Nanobody variants against an anthranilate 1,2-dioxygenase ferredoxin subunit

The starting design was a 123-residue nanobody (VHH) set against the ferredoxin subunit of anthranilate 1,2-dioxygenase from Bacteroidota. All structures and binding effects described here were inferred by computation, and none was observed experimentally.

Target sequence: MENFEDDDLEWHKVPVKIDESRNYVKALHVAGKKLCLIKEGDVLSVTSSRCPHAGADLTKGWCEEGKLVCPFHRHRFNLESGKGDEPQHNFIRIYPLKKEDGDFYVGIKKSLWNKIFG

Starting nanobody: AVQLQASGGGFVQPGGSLRLSCAASGFTISIYGMGWFRQAPGKEREFVSAIGPRGHSTYYADSVKGRFTISRDNSKNTVYLQMNSLRAEDTATYYCAAASGIGGGRPLGIKYWGQGTQVTVSS

A model of the two together, with the target as the first chain:
Amino acid sequence: MENFEDDDLEWHKVPVKIDESRNYVKALHVAGKKLCLIKEGDVLSVTSSRCPHAGADLTKGWCEEGKLVCPFHRHRFNLESGKGDEPQHNFIRIYPLKKEDGDFYVGIKKSLWNKIFG
Amino acid sequence: AVQLQASGGGFVQPGGSLRLSCAASGFTISIYGMGWFRQAPGKEREFVSAIGPRGHSTYYADSVKGRFTISRDNSKNTVYLQMNSLRAEDTATYYCAAASGIGGGRPLGIKYWGQGTQVTVSS
Repeated sequence: MENFEDDDLEWHKVPVKIDESRNYVKALHVAGKKLCLIKEGDVLSVTSSRCPHAGADLTKGWCEEGKLVCPFHRHRFNLESGKGDEPQHNFIRIYPLKKEDGDFYVGIKKSLWNKIFG
Repeated sequence: AVQLQASGGGFVQPGGSLRLSCAASGFTISIYGMGWFRQAPGKEREFVSAIGPRGHSTYYADSVKGRFTISRDNSKNTVYLQMNSLRAEDTATYYCAAASGIGGGRPLGIKYWGQGTQVTVSS
């Protein structure tokens, strides 16, 4: 059995309070990175902030039933796998999350980053 | 206290079905990927299935594809494994797990393990 511990990740505290009362897509600045924070229902997701198609700012997009929609050309990405809808053949990064002692943490890998989004 | 309680195991004949449940307490599964693993005596624990936090992406080991279905109900804080067309080689203790993410179709950063439930497939 492989070790499923996340030894390759640095865990960074999400520096903002999560508004549990509403859905949103917005910028998240953590560990010197601009990321995309998505709240939809009781699920929270963190992704890369640049659309791979034309470099648009995903933090200006919206969420539709577990998909992040880019505001430019409406490319759609699964918030669990990061995979773009067919026939896009593209991906965004999905960052791991955990909750500890009432705070949220995002996992950021220093190497092999192209595989963390799952 | 934090628990993942797996249940629904038992004896079943080859070709039969079982539905496993894994209920979480002491934490909310909504931000976690969830997975099922199994271990037969004398063997290593092996990956069976995983599901993303929203239930929109599912993953299966090749040995169970087409026979097992993973699902989750976040409002009940529970993950399930529907096991159809069971075979003798499916005999094992089944464990659920909560992970911070899913990478390469497998749980990444497992934070909590369940206690397991026994499944025995025998004629």

Residues are numbered sequentially along each chain, with no antibody scheme. In CDR1, S30 met the target's D42, while I31 and Y32 lay against the target strand carrying K98 and K99. CDR2 gathered around the target's loop residue E80, with R54 reaching to the target's E40. CDR3 bonded to the target strand from L97 to E100 and, with some framework residues, touched the target's N-terminus. Each design below was made from the best one so far, called the working design, and compared with it.

1. R54Y replaced a CDR2 arginine that formed a salt bridge with the target's E40, hydrogen-bonded to S45 and lay against V43, G66, L79 and E80. Predicted affinity rose sharply, and this became the working design. The tyrosine kept those packing partners and the backbone bond to E80, and both touched and hydrogen-bonded to E40. A rigid ring probably suited this partly nonpolar site better than a flexible chain, while still offering E40 a polar partner.

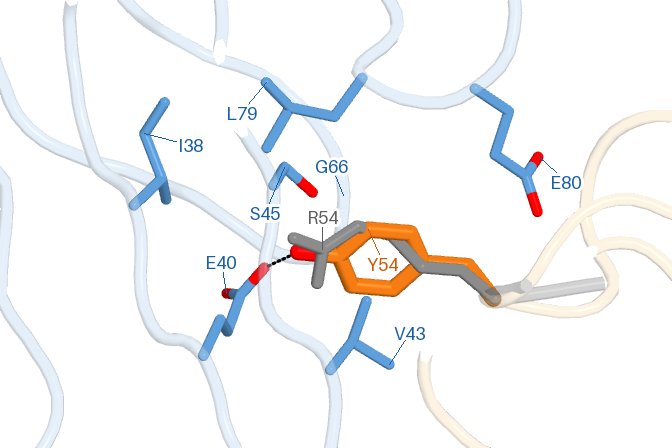
R54Y near target E40, V43, L79 and E80, with the old side chain gray, the new one orange and target residues blue. The close-ups each come from a single predicted structure, whose polar contacts are dashed; the text counts only contacts that most of the models share.

2. S30Y changed the CDR1 serine that rested against the target's D42 and hydrogen-bonded to its backbone. By the model, this design was far less likely to bind, and S30 stayed. No reliable placement of the nanobody emerged, so any explanation is tentative, but a tyrosine may be too large to sit so close to the target loop.

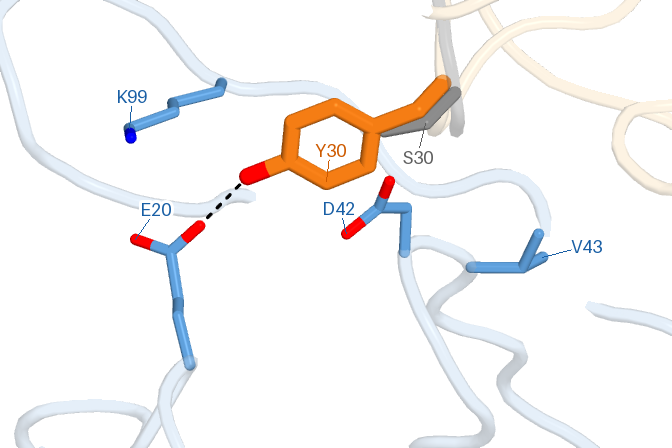
S30Y beside target E20, D42, V43 and K99.

3. Y54W exchanged the tyrosine that bonded to the target's E40 and nestled against V43, G66, L79 and E80. The mutation was predicted to be strongly deleterious and was dropped. The model could not place the complex with confidence. Tryptophan is wider and holds its hydrogen-bond donor elsewhere, so it may have been unable to fit the site and reach E40 at once.

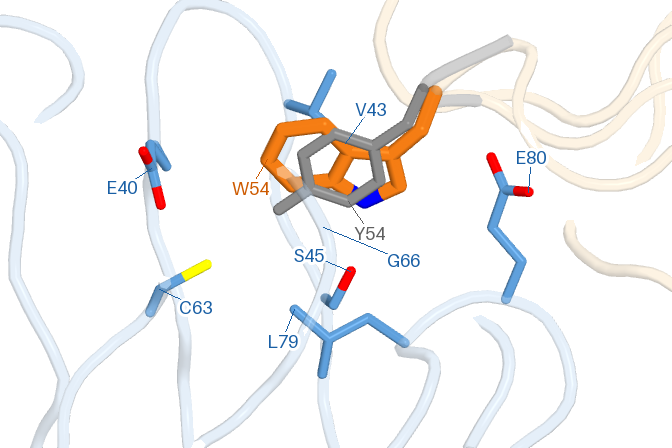
Y54W among target E40, V43, G66, L79 and E80.

4. G52Y put an aromatic side chain on a CDR2 glycine that only grazed the target's E80. Predicted affinity fell steeply, so the glycine was kept. There was no trustworthy pose to inspect. Because the neighboring CDR2 backbone bonded directly to E80, added bulk could have crowded that contact or changed the loop's shape.

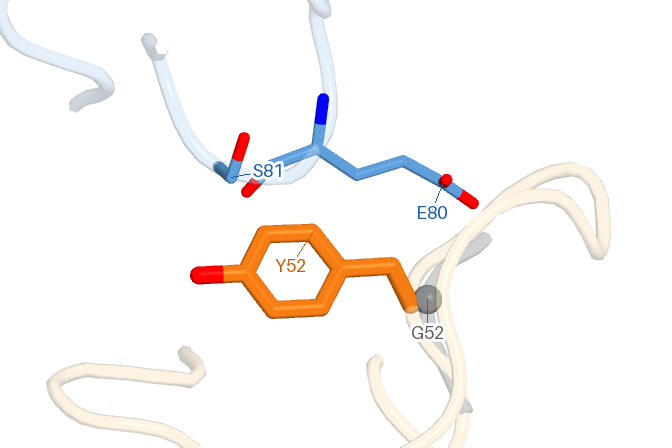
G52Y laid onto the working design's pose, next to target E80 and S81.

5. Y32W enlarged the CDR1 tyrosine that leaned on the target's K98 and hydrogen-bonded to the backbone of K99. This was predicted to be very harmful, and Y32 remained. The binding geometry came out uncertain. One plausible reading is that the tyrosine's hydroxyl reached the target backbone in a way that an indole could not copy.

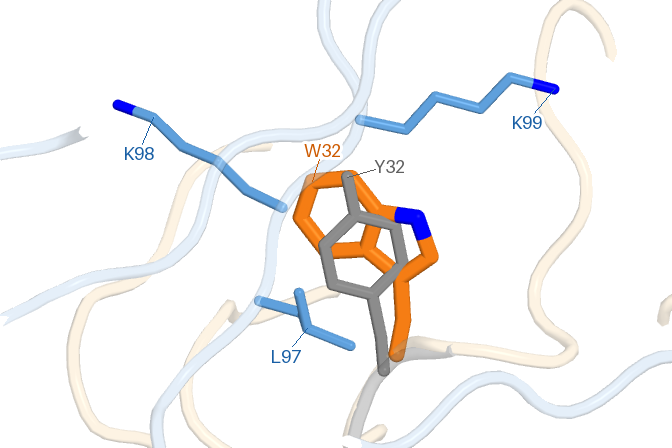
Y32W alongside target L97, K98 and K99.

6. L108R altered a CDR3 leucine that had no consistent contact with the target. The model rated the result more likely to bind, and R108 joined Y54 in the working design. The arginine formed a salt bridge with the target's E2 and a hydrogen bond to the backbone of N3. The target's N-terminus is rich in acidic residues, so a long, positive side chain probably found partners that leucine could not use.

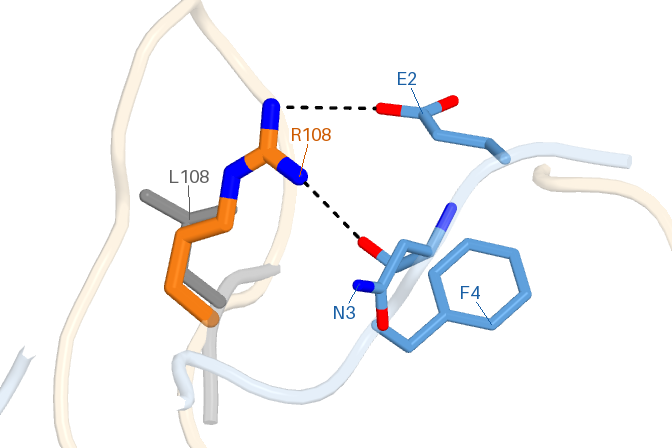
L108R with target E2, N3 and F4.

7. P53N and Y54F were made together in CDR2. The proline had rested on the target's V43 and E80, and the tyrosine had touched both while bonding to E40. Predicted affinity dropped a long way, and neither mutation was kept. The model did not settle on a pose. The pair removed both a backbone constraint and a hydroxyl, and this design alone could not separate their effects.

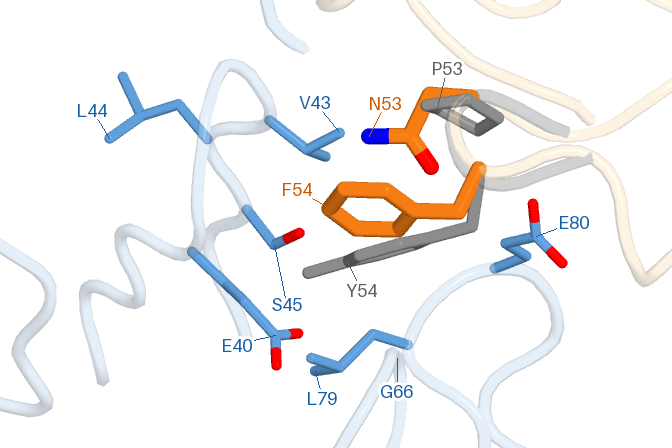
P53N and Y54F laid onto the working design's pose, near target E40, V43, L79 and E80.

8. Y54F, on its own, removed just the hydroxyl from the tyrosine that hydrogen-bonded to the target's E40. It was predicted to be highly deleterious, and Y54 stayed. Although no dependable structure resulted, so small a chemical change suggests that the ring needed its polar link to E40. This mutation could also account for the previous outcome, leaving the effect of P53N unknown.

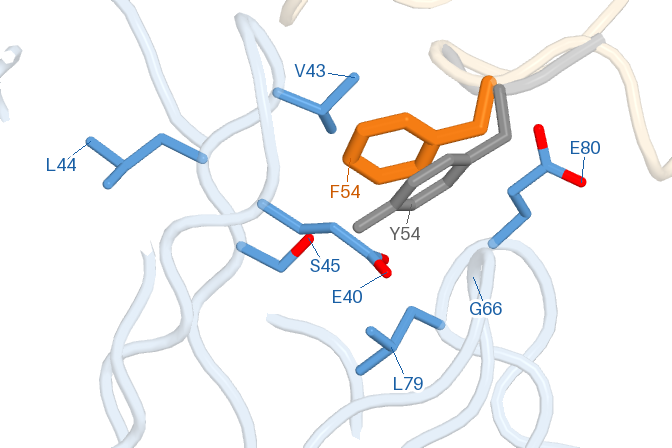
Y54F laid onto the working design's pose, near target E40, V43, S45 and L79.

9. S100H changed a CDR3 serine that touched the target's W11 and hydrogen-bonded to L97, including a bond between the two backbones. The design was much less likely to bind, by the model, and was set aside. Histidine contacted the target's W11, P96 and K98 and still bonded to L97, but the backbone pairing disappeared. The binder's Y32 also lost its hold on the target's K98 and K99, suggesting that the larger side chain disturbed the fit along the strand.

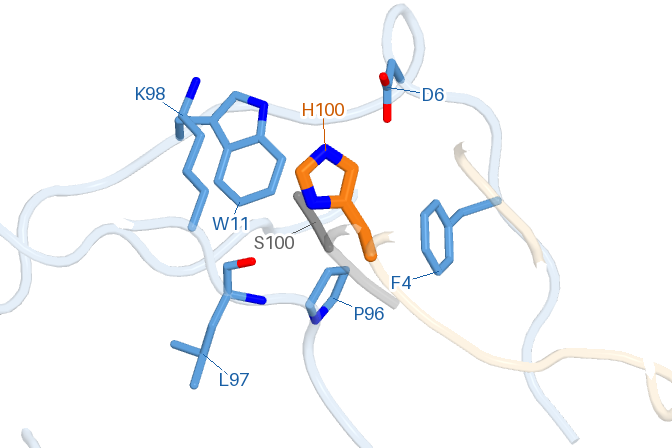
S100H amid target W11, P96, L97 and K98.

10. I110L swapped the CDR3 isoleucine lying against the target's F4 for its isomer. Predicted affinity fell, and I110 was retained. Leucine touched the target's N3 as well as F4, but the binder's K111 lost its bond to the target's K99 backbone, and framework E44 lost contact with the target's M1. Moving the side-chain branch may have shifted the neighboring part of CDR3.

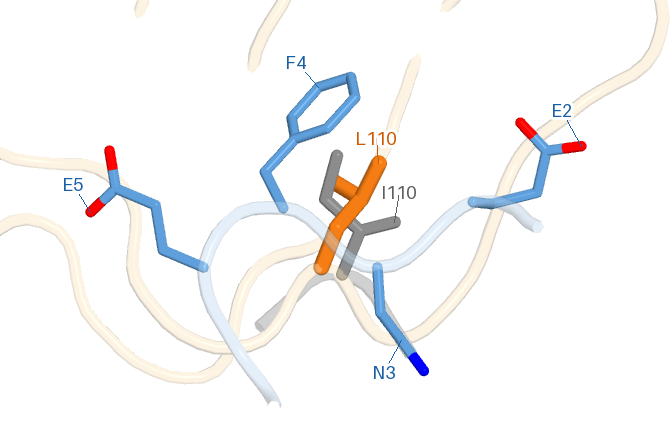
I110L by target E2, N3, F4 and E5.

11. I31D placed an aspartate where a CDR1 isoleucine had sat against the target's K98 and F104. The mutation was predicted to be severely harmful and was not carried forward. The model gave no firm arrangement of the two chains. Even with a lysine nearby, burying a carboxylate beside F104 was probably a poor trade for hydrophobic contact.

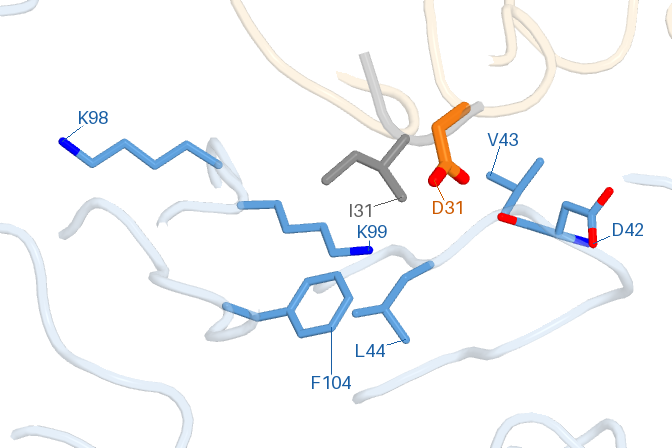
I31D near target L44, K98, K99 and F104.

12. S100T and K111R came together in CDR3. The serine had touched the target's W11 and paired with the L97 backbone, while the lysine had bonded to the K99 backbone and formed a salt bridge with the target's E100. The pair was predicted to be beneficial, and both entered the working design. T100 kept the W11 contact and backbone pairing and now pressed against L97. R111 kept the lysine's bonds and lay against the target's K98, despite their like charges. Elsewhere, the binder's I31 gained contact with L97, while its E44 and R106 let go of the target's M1 and E2. Closer packing along the strand may explain the gain, but neither mutation can be credited alone.

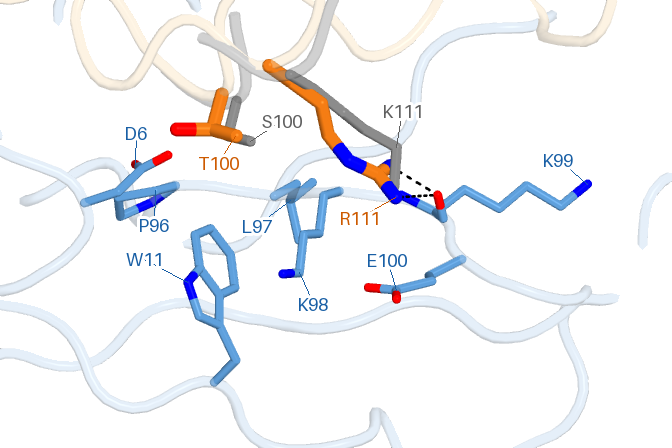
S100T and K111R with target W11, L97, K98, K99 and E100.

13. S30V put a small nonpolar side chain in place of the serine bonded to the target's D42 backbone. By the model, binding became less likely, so the serine stayed. Valine still touched D42 but made no hydrogen bond, and the binder's P53 lost contact with the target's V43. The serine's hydroxyl therefore seemed to matter along with its small size.

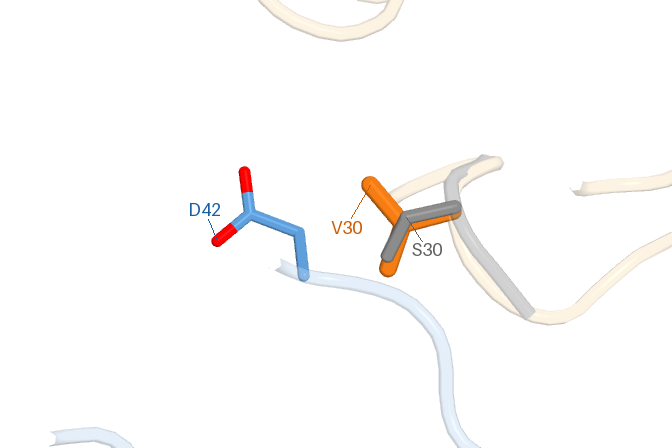
S30V next to target D42.

14. Y32W was made again, now with T100, R108 and R111 present and the tyrosine still contacting the target's K98 and K99. Predicted affinity fell heavily, and the working design was unchanged. This time a pose was available: tryptophan lay on K98 but lacked the bond to the K99 backbone. The binder's R111 also lost its K98 packing and K99 bond, suggesting that Y32 helped to seat CDR3 on the same strand.

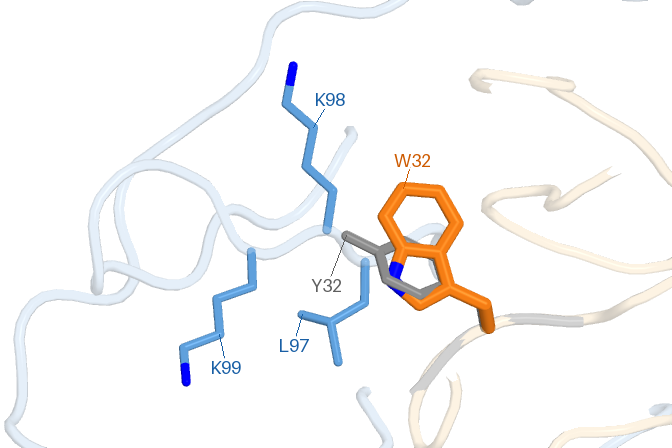
Y32W with target L97, K98 and K99.

15. Y54R restored the starting arginine in place of the tyrosine that bonded to the target's E40 and lay against V43, G66, L79 and E80. The reversion was predicted to be deleterious and was not kept. Arginine formed a salt bridge with E40 and preserved most of the packing, but it missed L79, and the binder's P53 came away from V43. This agreed with the first design: both residues could satisfy E40, but tyrosine apparently filled the site better.

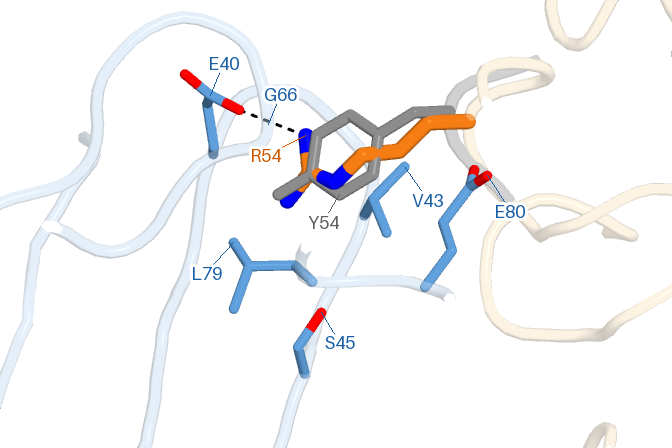
Y54R among target E40, V43, G66, L79 and E80.

16. T100W replaced the threonine that touched the target's W11 and L97 and paired with the L97 backbone. The model judged this design far less likely to bind, and T100 remained. Tryptophan reached the target's F4, D6, W11 and P96, and the binder's Y54, H56 and I102 gained contacts too. However, the backbone pairing was lost, I31 left the target's L44 and F104, and Y32 no longer lay on K98. As with histidine, bulk here seemed to add contacts at the expense of more important ones.

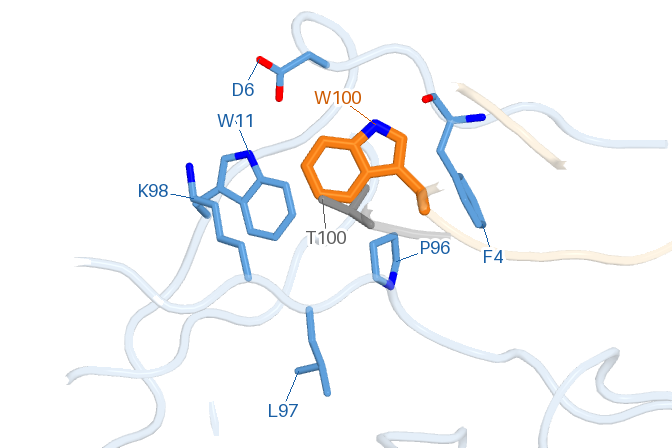
T100W amid target F4, D6, W11, P96 and L97.

17. S30H and G52R changed both the serine bonded to the target's D42 and the glycine that brushed its E80. Together they were predicted to be very harmful, and both were discarded. No reliable pose was available to show which was responsible. Tyrosine had been unfavorable at each position separately, so crowding at either or both is plausible.

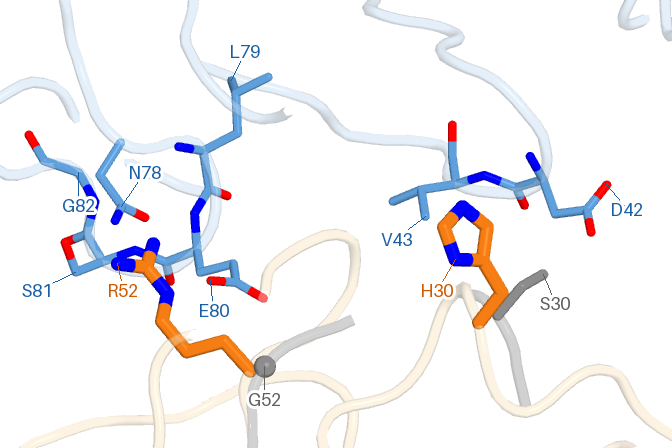
S30H and G52R laid onto the working design's pose, near target D42, N78, E80 and S81.

The best design overall was design 12, carrying R54Y, S100T, L108R and K111R. Its predicted affinity was far above that of the start, and its interface was modelled with confidence.

Final nanobody: AVQLQASGGGFVQPGGSLRLSCAASGFTISIYGMGWFRQAPGKEREFVSAIGPYGHSTYYADSVKGRFTISRDNSKNTVYLQMNSLRAEDTATYYCAAATGIGGGRPRGIRYWGQGTQVTVSS

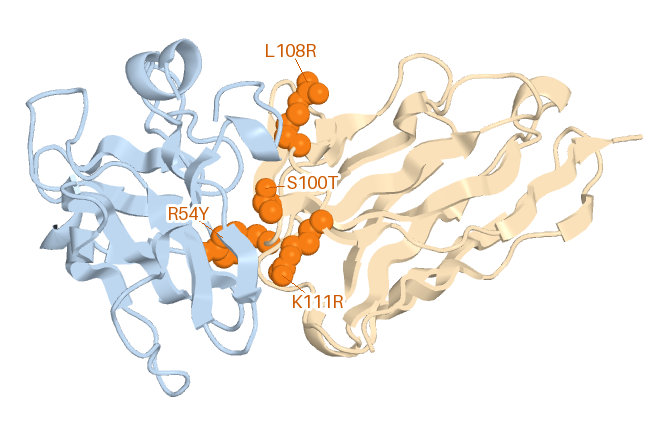
The final complex, with the target pale blue, the binder pale orange and the side chains that differ from the start as orange spheres.

The predictions favor a binder that holds two patches of this target. At the patch around the target's E40, V43, L79 and E80, they favor tyrosine at binder position 54, where it combines ring packing with a hydrogen bond to E40. Arginine ranked lower there, and phenylalanine and tryptophan far lower. The binder's backbone from 54 to 57 bonds to E80, and position 52 is best left as glycine, judging by the large residues tried.

Along the target's strand from L97 to E100, the predictions favor a hydrophobic I31, a Y32 that bonds to the K99 backbone, and a small residue at binder position 100 that preserves backbone pairing with L97. The best combination tried had threonine there, with arginine at 111 facing the target's E100. At the edges, they prefer a small, polar S30 against the target's D42, isoleucine over leucine at 110, and arginine over leucine at 108, although the bonds from R108 to the target's N-terminus were not evident in the final interface. The changes to avoid, by the model, are bulk at 30, 52 or 100, a negative charge at 31, and loss of the tyrosine at 32 or 54.